The target is a carboxymuconolactone decarboxylase family protein from Actinomycetota.

Target sequence: MDQASSEQSSSTGQEITEAQARAARRTRGIERMSEIYNFEVGDGPGDFYGYTLEHLFGDIWERPGLSLRDRRLLLIGLMVADGLSDTLQVQLDSCLDKGDLSADDLEEIVVFLSHYAGWPKGAGLNNQVSTAIGRHNKKLAKQAEES

Starting antibody Fv, numbered sequentially along its heavy (H:) and light (L:) chains, with target residues left unprefixed: VH: EVQLVQSGPELKKPGASVKVSCKASGYTYTVRFMNWVRQAPGQGLEWMGWINIDTSQTTYADDFKGRFVFSLDTSVSTAYLQISSLKAEDTAVYYCERRVLGSNWGQGTLVTVSS VL: DIQVTQSPSSLSASVGDRVTITCITSTDIFSFLNWYQQKPGKVPKLLISGAEILQPGVPSRFSGSGSGTDFTLTISSLQPEDVATYYCLQQYRKLHTFGQGTKVEIK

This is the structural model for those sequences.
């Protein structure tokens, strides 16, 4: 059987162009980011959002070497140290709602990071963890009523 | 290609309940959230909230906390909006909408509440 | 909740005119603002996402700009088929808000 003589013409074929490949990675990145953050993420303009969606969420978050849980732990530590409280709250709420970290896990993280990041940042983290746990418990109670 | 097909118009009396359906086709891996939007006659669009298709978790805009309940039946790829204790001011067209691969709207369901 | 103030509420313009519609948000939403068109009797249609990303099939006379709290939809040369109500939507995180809408008519 001669595979060279059966080669299909590509003039109207199903080959994926570079533009189509980038669009597919962008769609996957939006879906992945929305899944990780647990809210519907919109698209954004420019190269910053392009790399965020196509590469960070579409590739880096998919690498097998660290779990979703591991990556959340790294980000929580970084965000506490840098004082990124708004972004930190997204991670705390989403990890509880997705089940990647428990309330007990977050309370242990508060104790641990207070010793490394310092007690003022630990107090801030403690307040944010308490808020996230409260929201999560309200969601669970409401879901139980609606079942 | 994703399509959203909603249930037909409803005529209800005050105090009754209504359940609007929104059936999606081709959405299994590309739809994470279903949004609900209200438009009263001659009025603008109001975002009501969303339901997460994967987790069934819901978020409601403040004006829609209470009598409005989003739910899912994933076995038939259908999202639902239930409105209890209907009032005349609930008269509106109700849309389902998804956004991840662009924007796709159901055709709308007119709910009329009159005595 | 993030408040969205859309203006004007209505406008009349001639074919070929440049039309400008604005949305102002109560807090920084970065670029997470969409623009929708709803023609009479039709479902809304997404024109622009992420403040400035024109959707496929949307005429190039439509453009969006802005970031932070101030956003603009521009129709560079109004056409008869552009008669519609236009809405912005802020889509920053979990809670979303439509503007009140701008009804565009031809003189």
């Amino acid at each position: 059987m001669d595979q060279a003589s059966s080669e299909q013409s590509s003039s109207t074929g199903q080959e994926i162009t570079e533009a189509q490949a980038r669009a597919a990675r962008r769609t996957r990145g939006i879906e992945r980011m929305s899944e990780i953050y647990n809210f519907e993420v919109g698209d954004g303009p420019g190269d910053f959002y392009g790399y965020t969606l196509e590469h960070l969420f579409g590739d880096i978050w998919e690498r097998p070497g660290l779990s979703l849980r591991d990556r959340r732990l790294l980000l929580i530590g970084l965000m506490v140290a840098d004082g990124l409280s708004d972004t930190l709250q997204v991670q705390l709420d989403s990890c509880l709602d997705k089940g990647d970290l428990s309330a007990d896990d977050l309370e242990e993280i508060v104790v641990f990071l207070s010793h490394y990041a310092g007690w003022p940042k630990g107090a801030g983290l403690n307040n944010q963890v308490s808020t996230a746990i409260g929201r999560h418990n309200k969601k669970l109670a409401k879901q139980a009523e609606e079942s | 290609e994703v399509q959203l097909v909603q249930s037909g118009p409803e005529l209800k009396k005050p105090g009754a309940s209504v359940k609007v359906s929104c059936k999606a086709s081709g959405y299994t891996y590309t739809v994470r959230f279903m949004n609900w939007v209200r438009q009263a006659p001659g009025q603008g669009l109001e975002w009501m909230g969303w339901i997460n298709i994967d987790t069934s978790q819901t978020t409601y805009a403040d004006d829609f906390k209470g009598r409005f309940v989003f739910s899912l039946d994933t076995s038939v790829s259908t999202a639902y909006l239930q409105i209890s204790s209907l009032k005349a001011e609930d008269t509106a067209v109700y849309y389902c909408e998804r956004r991840v691969l662009g924007s796709n709207w159901g055709q709308g369901t007119l709910v009329t509440v009159s005595s | 909740d993030i408040q969205v103030t859309q203006s004007p509420s209505s406008l009349s313009a001639s074919v070929g005119d440049r039309v400008t519609i604005t949305c102002i948000t109560s807090t920084d939403i970065f670029s997470f603002l969409n623009w929708y068109q709803q023609k009479p009797g039709k479902v809304p249609k997404l024109l622009i996402s992420g403040a400035e990303i024109l959707q496929p099939g949307v005429p190039s006379r439509f453009s969006g700009s802005g970031s932070g709290t101030d956003f603009t939809l521009t129709i560079s040369s109004l056409q008869p088929e552009d008669v519609a109500t236009y809405y912005c939507l802020q889509q920053y995180r979990k809670l979303h808000t439509f503007g009140q809408g701008t009804k565009v008519e031809i003189k």

All structures and outcomes here are model predictions, untested by experiment.

## Step 1: L:K94Y

L:Lys94, in CDR-L3, rests against Phe39 and lies near the like-charged Lys139. With L:K94Y, predicted affinity rises. Tyrosine keeps the Phe39 contact, probably suiting its aromatic ring while removing the repulsion. Although L:Arg93 loses a backbone hydrogen bond to Asp86, the substitution is carried forward.

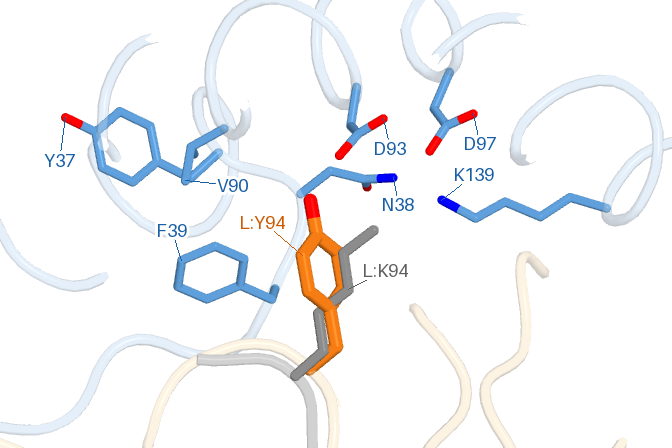
L:K94Y near Phe39 and Lys139, with the old side chain gray, the new one orange and target residues blue. Each close-up shows one of several predicted models, with close polar atoms joined by dashes; only those that persist from model to model count as bonds in the text.

## Step 2: H:V31K/L101T

H:Val31, in CDR-H1, has no steady target contact, while H:Leu101, in CDR-H3, touches Thr27 and Ile30. The variant is predicted to bind about as well as the best design so far. The lysine finds no partner and the threonine retains only Thr27, so leucine's reach to Ile30 seems dispensable. The pair is set aside.

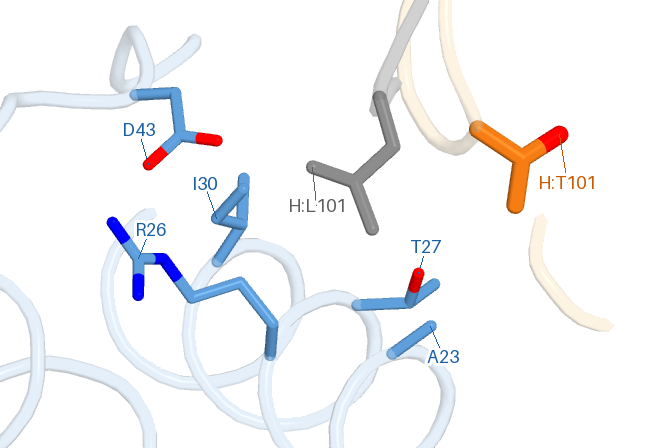
H:L101T near Thr27 and Ile30.

## Step 3: H:Y29F/V31K/R32N/L101T

These same substitutions return with two more in CDR-H1, where H:Tyr29 makes no steady contact and H:Arg32 forms a salt bridge with Glu35. Modelled binding appears enhanced, and all four are kept.

H:Thr101 hydrogen-bonds to Thr27, H:Lys31 and H:Asn32 graze Glu35 and Glu31 respectively, and H:Phe29 stays off the target. Nearby, H:Asp54 gains a salt bridge with Lys98 but approaches Glu35. Given step 2, the added pair probably matters, alone or with the others, perhaps by resettling the loops.

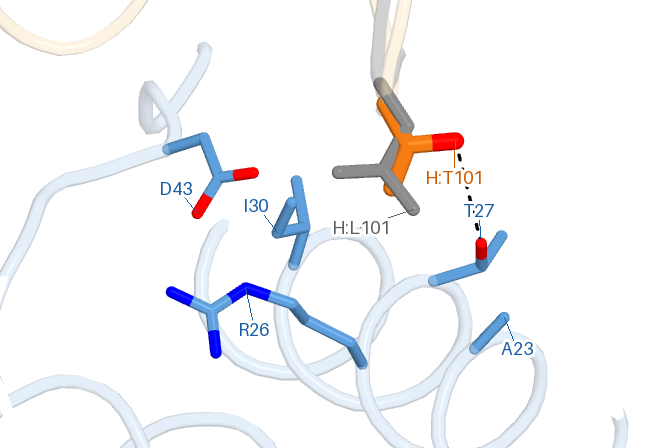
H:L101T beside Arg26, Thr27 and Ile30.

## Step 4: H:F33L

H:Phe33, in CDR-H1, lies against the target loop formed by Asn38, Phe39 and Glu40. Predicted recognition of the target is poorer with leucine, which is dropped. It holds Phe39 and Glu40 but loses Asn38, suggesting that the broad ring covers this loop better than a smaller, branched side chain.

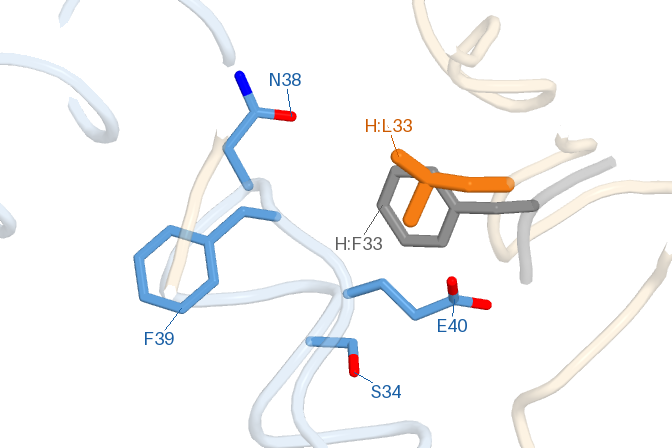
H:F33L beside Asn38, Phe39 and Glu40.

## Step 5: H:F33L/R99I with L:F32Y/Y94S

Besides H:Phe33, this step replaces H:Arg99, salt-bridged to Glu40; L:Phe32, against Gly42 and Tyr49; and L:Tyr94, against Phe39. The result is far weaker predicted binding, and the set is discarded. No reliable pose emerges, so new contacts cannot be read. Removing a salt bridge and two rings around Phe39 and Glu40 is a plausible cause.

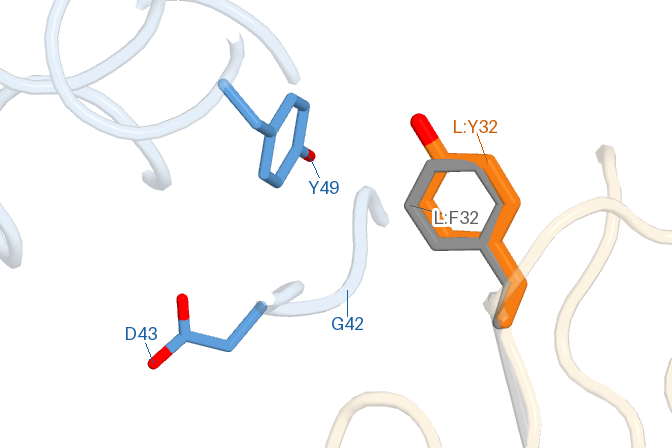
L:F32Y near Gly42 and Tyr49, with the variant overlaid on the earlier design's pose.

## Step 6: L:H96K

L:His96, in CDR-L3, only brushes Glu40. Introducing lysine leaves computed affinity essentially unchanged, so histidine stays. The lysine forms a salt bridge with Glu40, but H:Arg99 already pairs with that carboxylate, and another positive charge may only repay the cost of shedding its water.

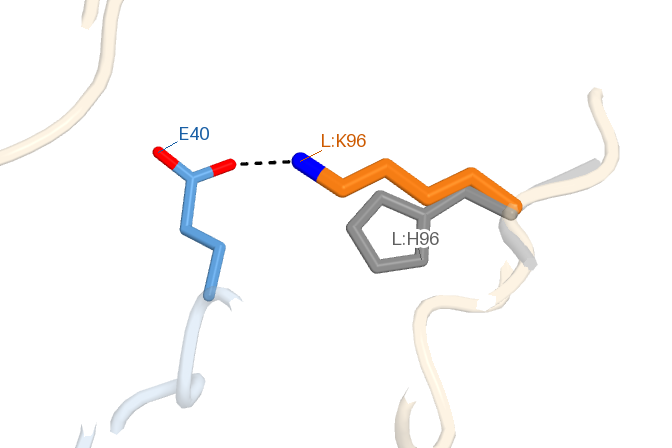
L:H96K beside Glu40.

## Step 7: H:I53G/T55N

In CDR-H2, H:Ile53 has no steady contact and H:Thr55 lightly touches Asn38 and Lys98. Together the substitutions bring a gain in predicted affinity and are carried forward.

H:Asn55 hydrogen-bonds to Asn38, while the glycine makes no contact but may let the loop bend more easily. Their contributions cannot be separated. Elsewhere, H:Lys31 meets Glu31, H:Phe33 reaches Ser34, and H:Val100 settles against Thr27 as H:Thr101 shifts away.

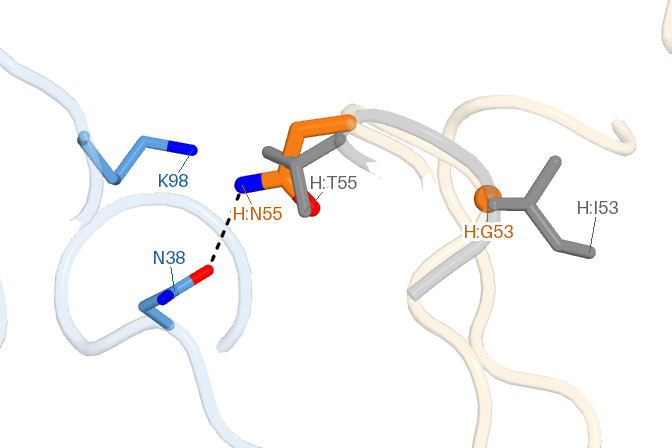
H:I53G/T55N near Asn38 and Lys98.

## Step 8: H:F33V/D54S/T101Y with L:S31R

H:Phe33 spans Ser34 and Asn38 through Glu40, H:Asp54 pairs with Lys98, H:Thr101 now touches Arg26 and Asp43, and L:Ser31 meets Pro45. The variant is expected to bind much more weakly than the best design so far and is dropped.

Valine retains only Glu40, and serine reduces the Lys98 salt bridge to a hydrogen bond. Tyrosine lies along Ala23, Arg26 and Thr27, while arginine keeps Pro45. Step 4 makes the missing H:Phe33 ring a likely contributor.

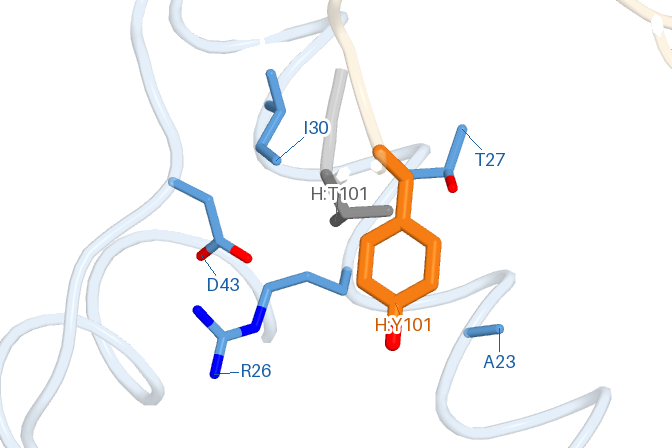
H:T101Y near Ala23, Arg26 and Thr27.

## Step 9: H:Q57T with L:R93I

H:Gln57, in CDR-H2, hydrogen-bonds to Asn38 and the Asp97 backbone. L:Arg93 touches Phe39 and Val90 and forms a salt bridge with Asp86. With both replaced, modelled binding appears diminished, so neither change stays. Threonine keeps only Asn38 and isoleucine only Phe39, suggesting that long side chains with polar tips are useful for reaching the farther partners.

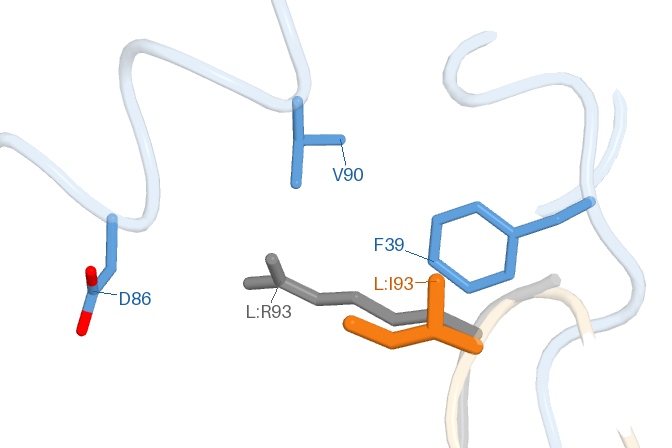
L:R93I near Phe39, Asp86 and Val90.

## Step 10: L:S49E

The framework residue L:Ser49 grazes Asp43. With glutamate, predicted recognition roughly equals that of the best design so far, and serine remains. The new side chain hydrogen-bonds to the Asp43 backbone but brings two negative charges together, effects that may cancel.

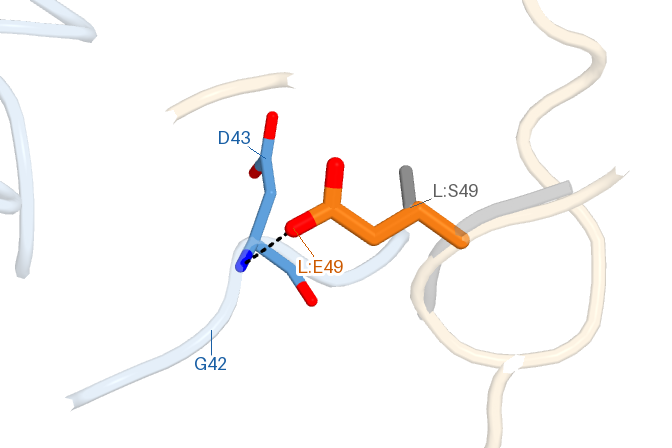
L:S49E beside Gly42 and Asp43.

## Step 11: H:D54S/Q57S/T101V with L:Y94G

The original partners are Lys98 for H:Asp54, Asn38 and Asp97 for H:Gln57, Arg26 and Asp43 for H:Thr101, and Phe39 for L:Tyr94. The combination produces weaker predicted binding and is not kept. The serines lose Lys98 and Asp97, valine shifts to Thr27, and glycine hardly reaches Phe39. Several small losses may add up.

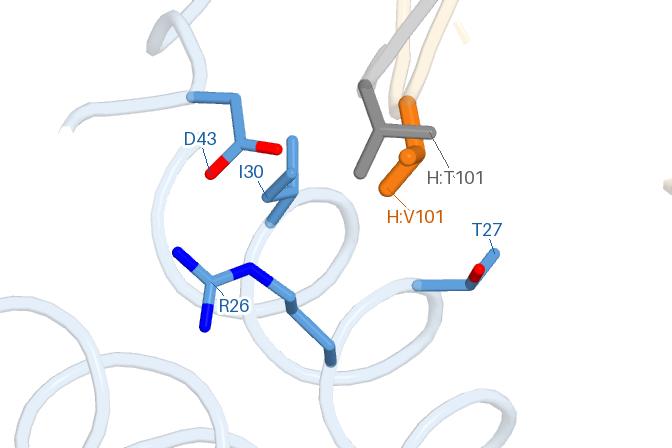
H:T101V near Arg26, Thr27 and Asp43.

## Step 12: L:Q91K

L:Gln91, in CDR-L3, skims Glu40, Val41 and Gly42. Computed affinity is about the same with lysine, which is set aside. It forms a salt bridge with Glu40, and L:His96 also closes in. As in step 6, this glutamate seems to gain little from another cation.

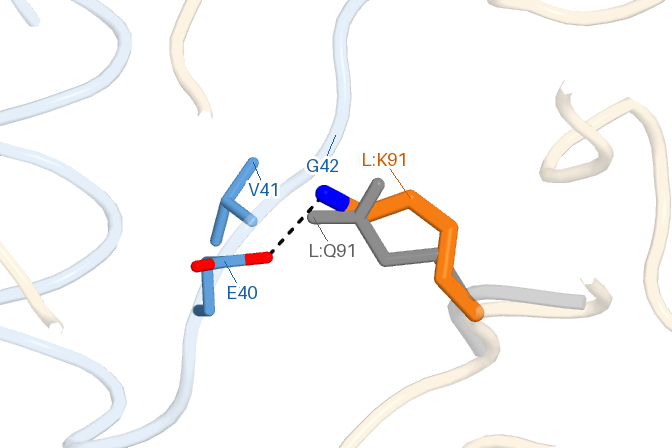
L:Q91K beside Glu40, Val41 and Gly42.

## Step 13: L:G50F

L:Gly50, in CDR-L2, sits in light contact with Asp43, Gly44 and Pro45. Phenylalanine causes a large loss of predicted affinity, so glycine stays. The ring meets Gly44, Pro45 and Tyr49, but L:Ser31 loses Pro45 and L:Phe32 loses both Gly42 and Tyr49. The added bulk probably wedges CDR-L1 away from the target.

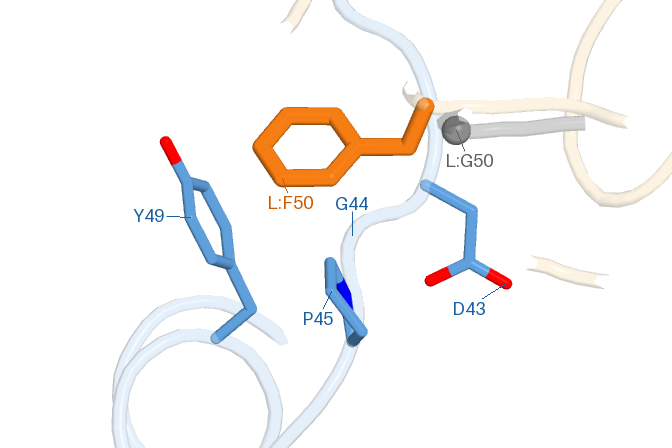
L:G50F near Gly44, Pro45 and Tyr49.

## Step 14: H:F33M with L:G50F/R93G/Y94D

H:Phe33, L:Arg93 and L:Tyr94 all surround Phe39, and L:Gly50 borders Gly44. This variant is predicted to bind far more weakly than the best design so far and is discarded. The model cannot place it reliably. L:G50F was costly alone, and stripping the surroundings of Phe39 may compound the damage.

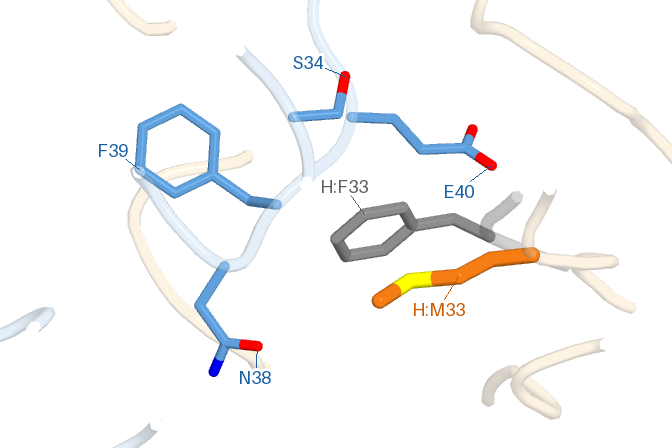
H:F33M beside Ser34, Asn38, Phe39 and Glu40.

## Step 15: L:Y92F

L:Tyr92, in CDR-L3, has only a glancing contact with Asp86. Without its hydroxyl, modelled binding appears largely unaffected, and tyrosine is retained. Phenylalanine makes no steady contact, suggesting that the original touch contributes little.

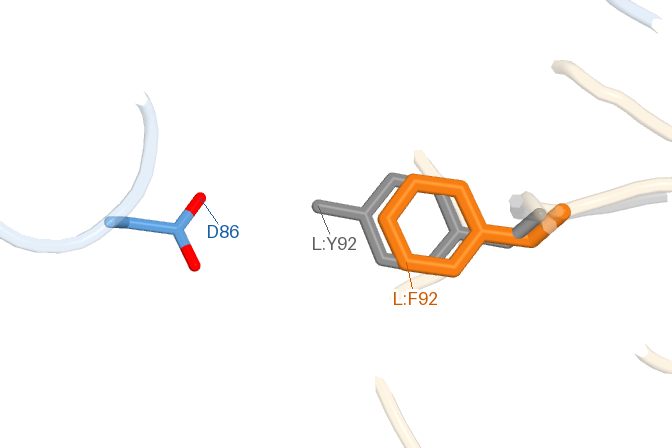
L:Y92F near Asp86.

## Step 16: L:F32W

L:Phe32, in CDR-L1, rests against Gly42 and Tyr49. Predicted recognition with tryptophan is on a par with the best design so far, so phenylalanine stays. The larger ring keeps both partners and adds Val41 and Asp43. There is apparently room for it, but the contacts do not explain why it brings no gain.

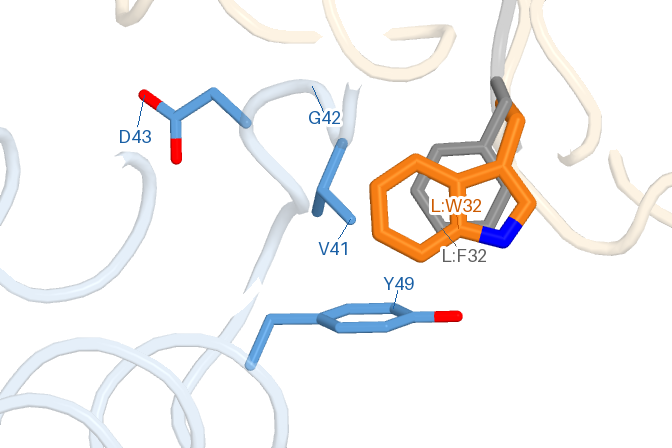
L:F32W near Val41, Gly42, Asp43 and Tyr49.

## Step 17: H:D54G with L:H96W

H:Asp54 pairs with Lys98 while lying close to Glu35, and L:His96 brushes Glu40. The substitutions yield weaker predicted binding and are dropped. Glycine gives up Lys98, tryptophan presses against Glu40, and H:Arg99 loses its salt bridge there. H:Lys31 also leaves Glu31. The ring may disturb the Glu40 pairing, though either substitution could be responsible.

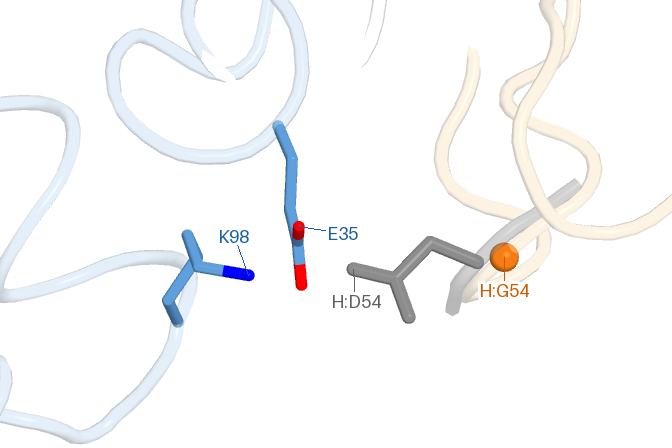
H:D54G near Glu35 and Lys98.

## What the predictions favor

The best design overall comes from step 7 and carries H:Y29F/V31K/R32N/I53G/T55N/L101T with L:K94Y. It has a confidently modelled interface and far better predicted binding than the start.

Final sequences: VH: EVQLVQSGPELKKPGASVKVSCKASGYTFTKNFMNWVRQAPGQGLEWMGWINGDNSQTTYADDFKGRFVFSLDTSVSTAYLQISSLKAEDTAVYYCERRVTGSNWGQGTLVTVSS VL: DIQVTQSPSSLSASVGDRVTITCITSTDIFSFLNWYQQKPGKVPKLLISGAEILQPGVPSRFSGSGSGTDFTLTISSLQPEDVATYYCLQQYRYLHTFGQGTKVEIK

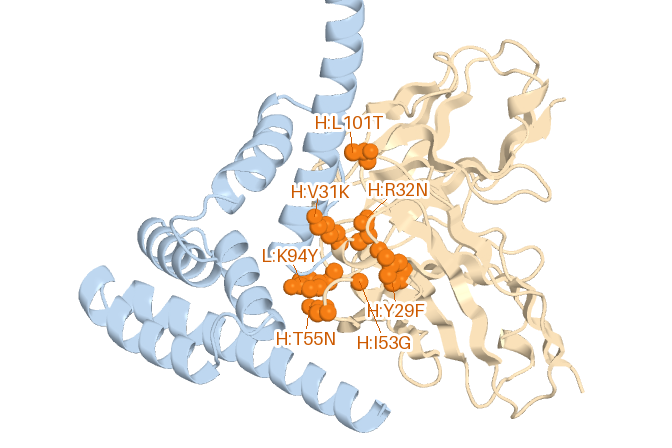
The final complex, with the target pale blue, the binder pale orange and side chains that differ from the start as orange spheres.

The predictions favor a binder centered on the target loop from Asn38 to Glu40. Phe39 suits aromatic neighbors at H:33, H:50 and L:94. Asn38 takes hydrogen bonds from amides at H:52, H:55 and H:57. Glu40 is served by H:Asn35 and H:Arg99, and extra lysines add no predicted benefit.

Around this center, the models favor long polar side chains at H:57 and L:93 to reach Asp97 and Asp86, and aspartate at H:54 for Lys98, although these were only changed in combination. Target Glu31 is met by H:Lys31, H:Asn32 and H:Arg98. Near the stretch from Gly42 to Tyr49, phenylalanine or tryptophan serves at L:32, while L:50 is best left small.

The changes to avoid, by these predictions, are shrinking H:Phe33, adding bulk at L:50, and disturbing the salt bridge between H:Arg99 and Glu40.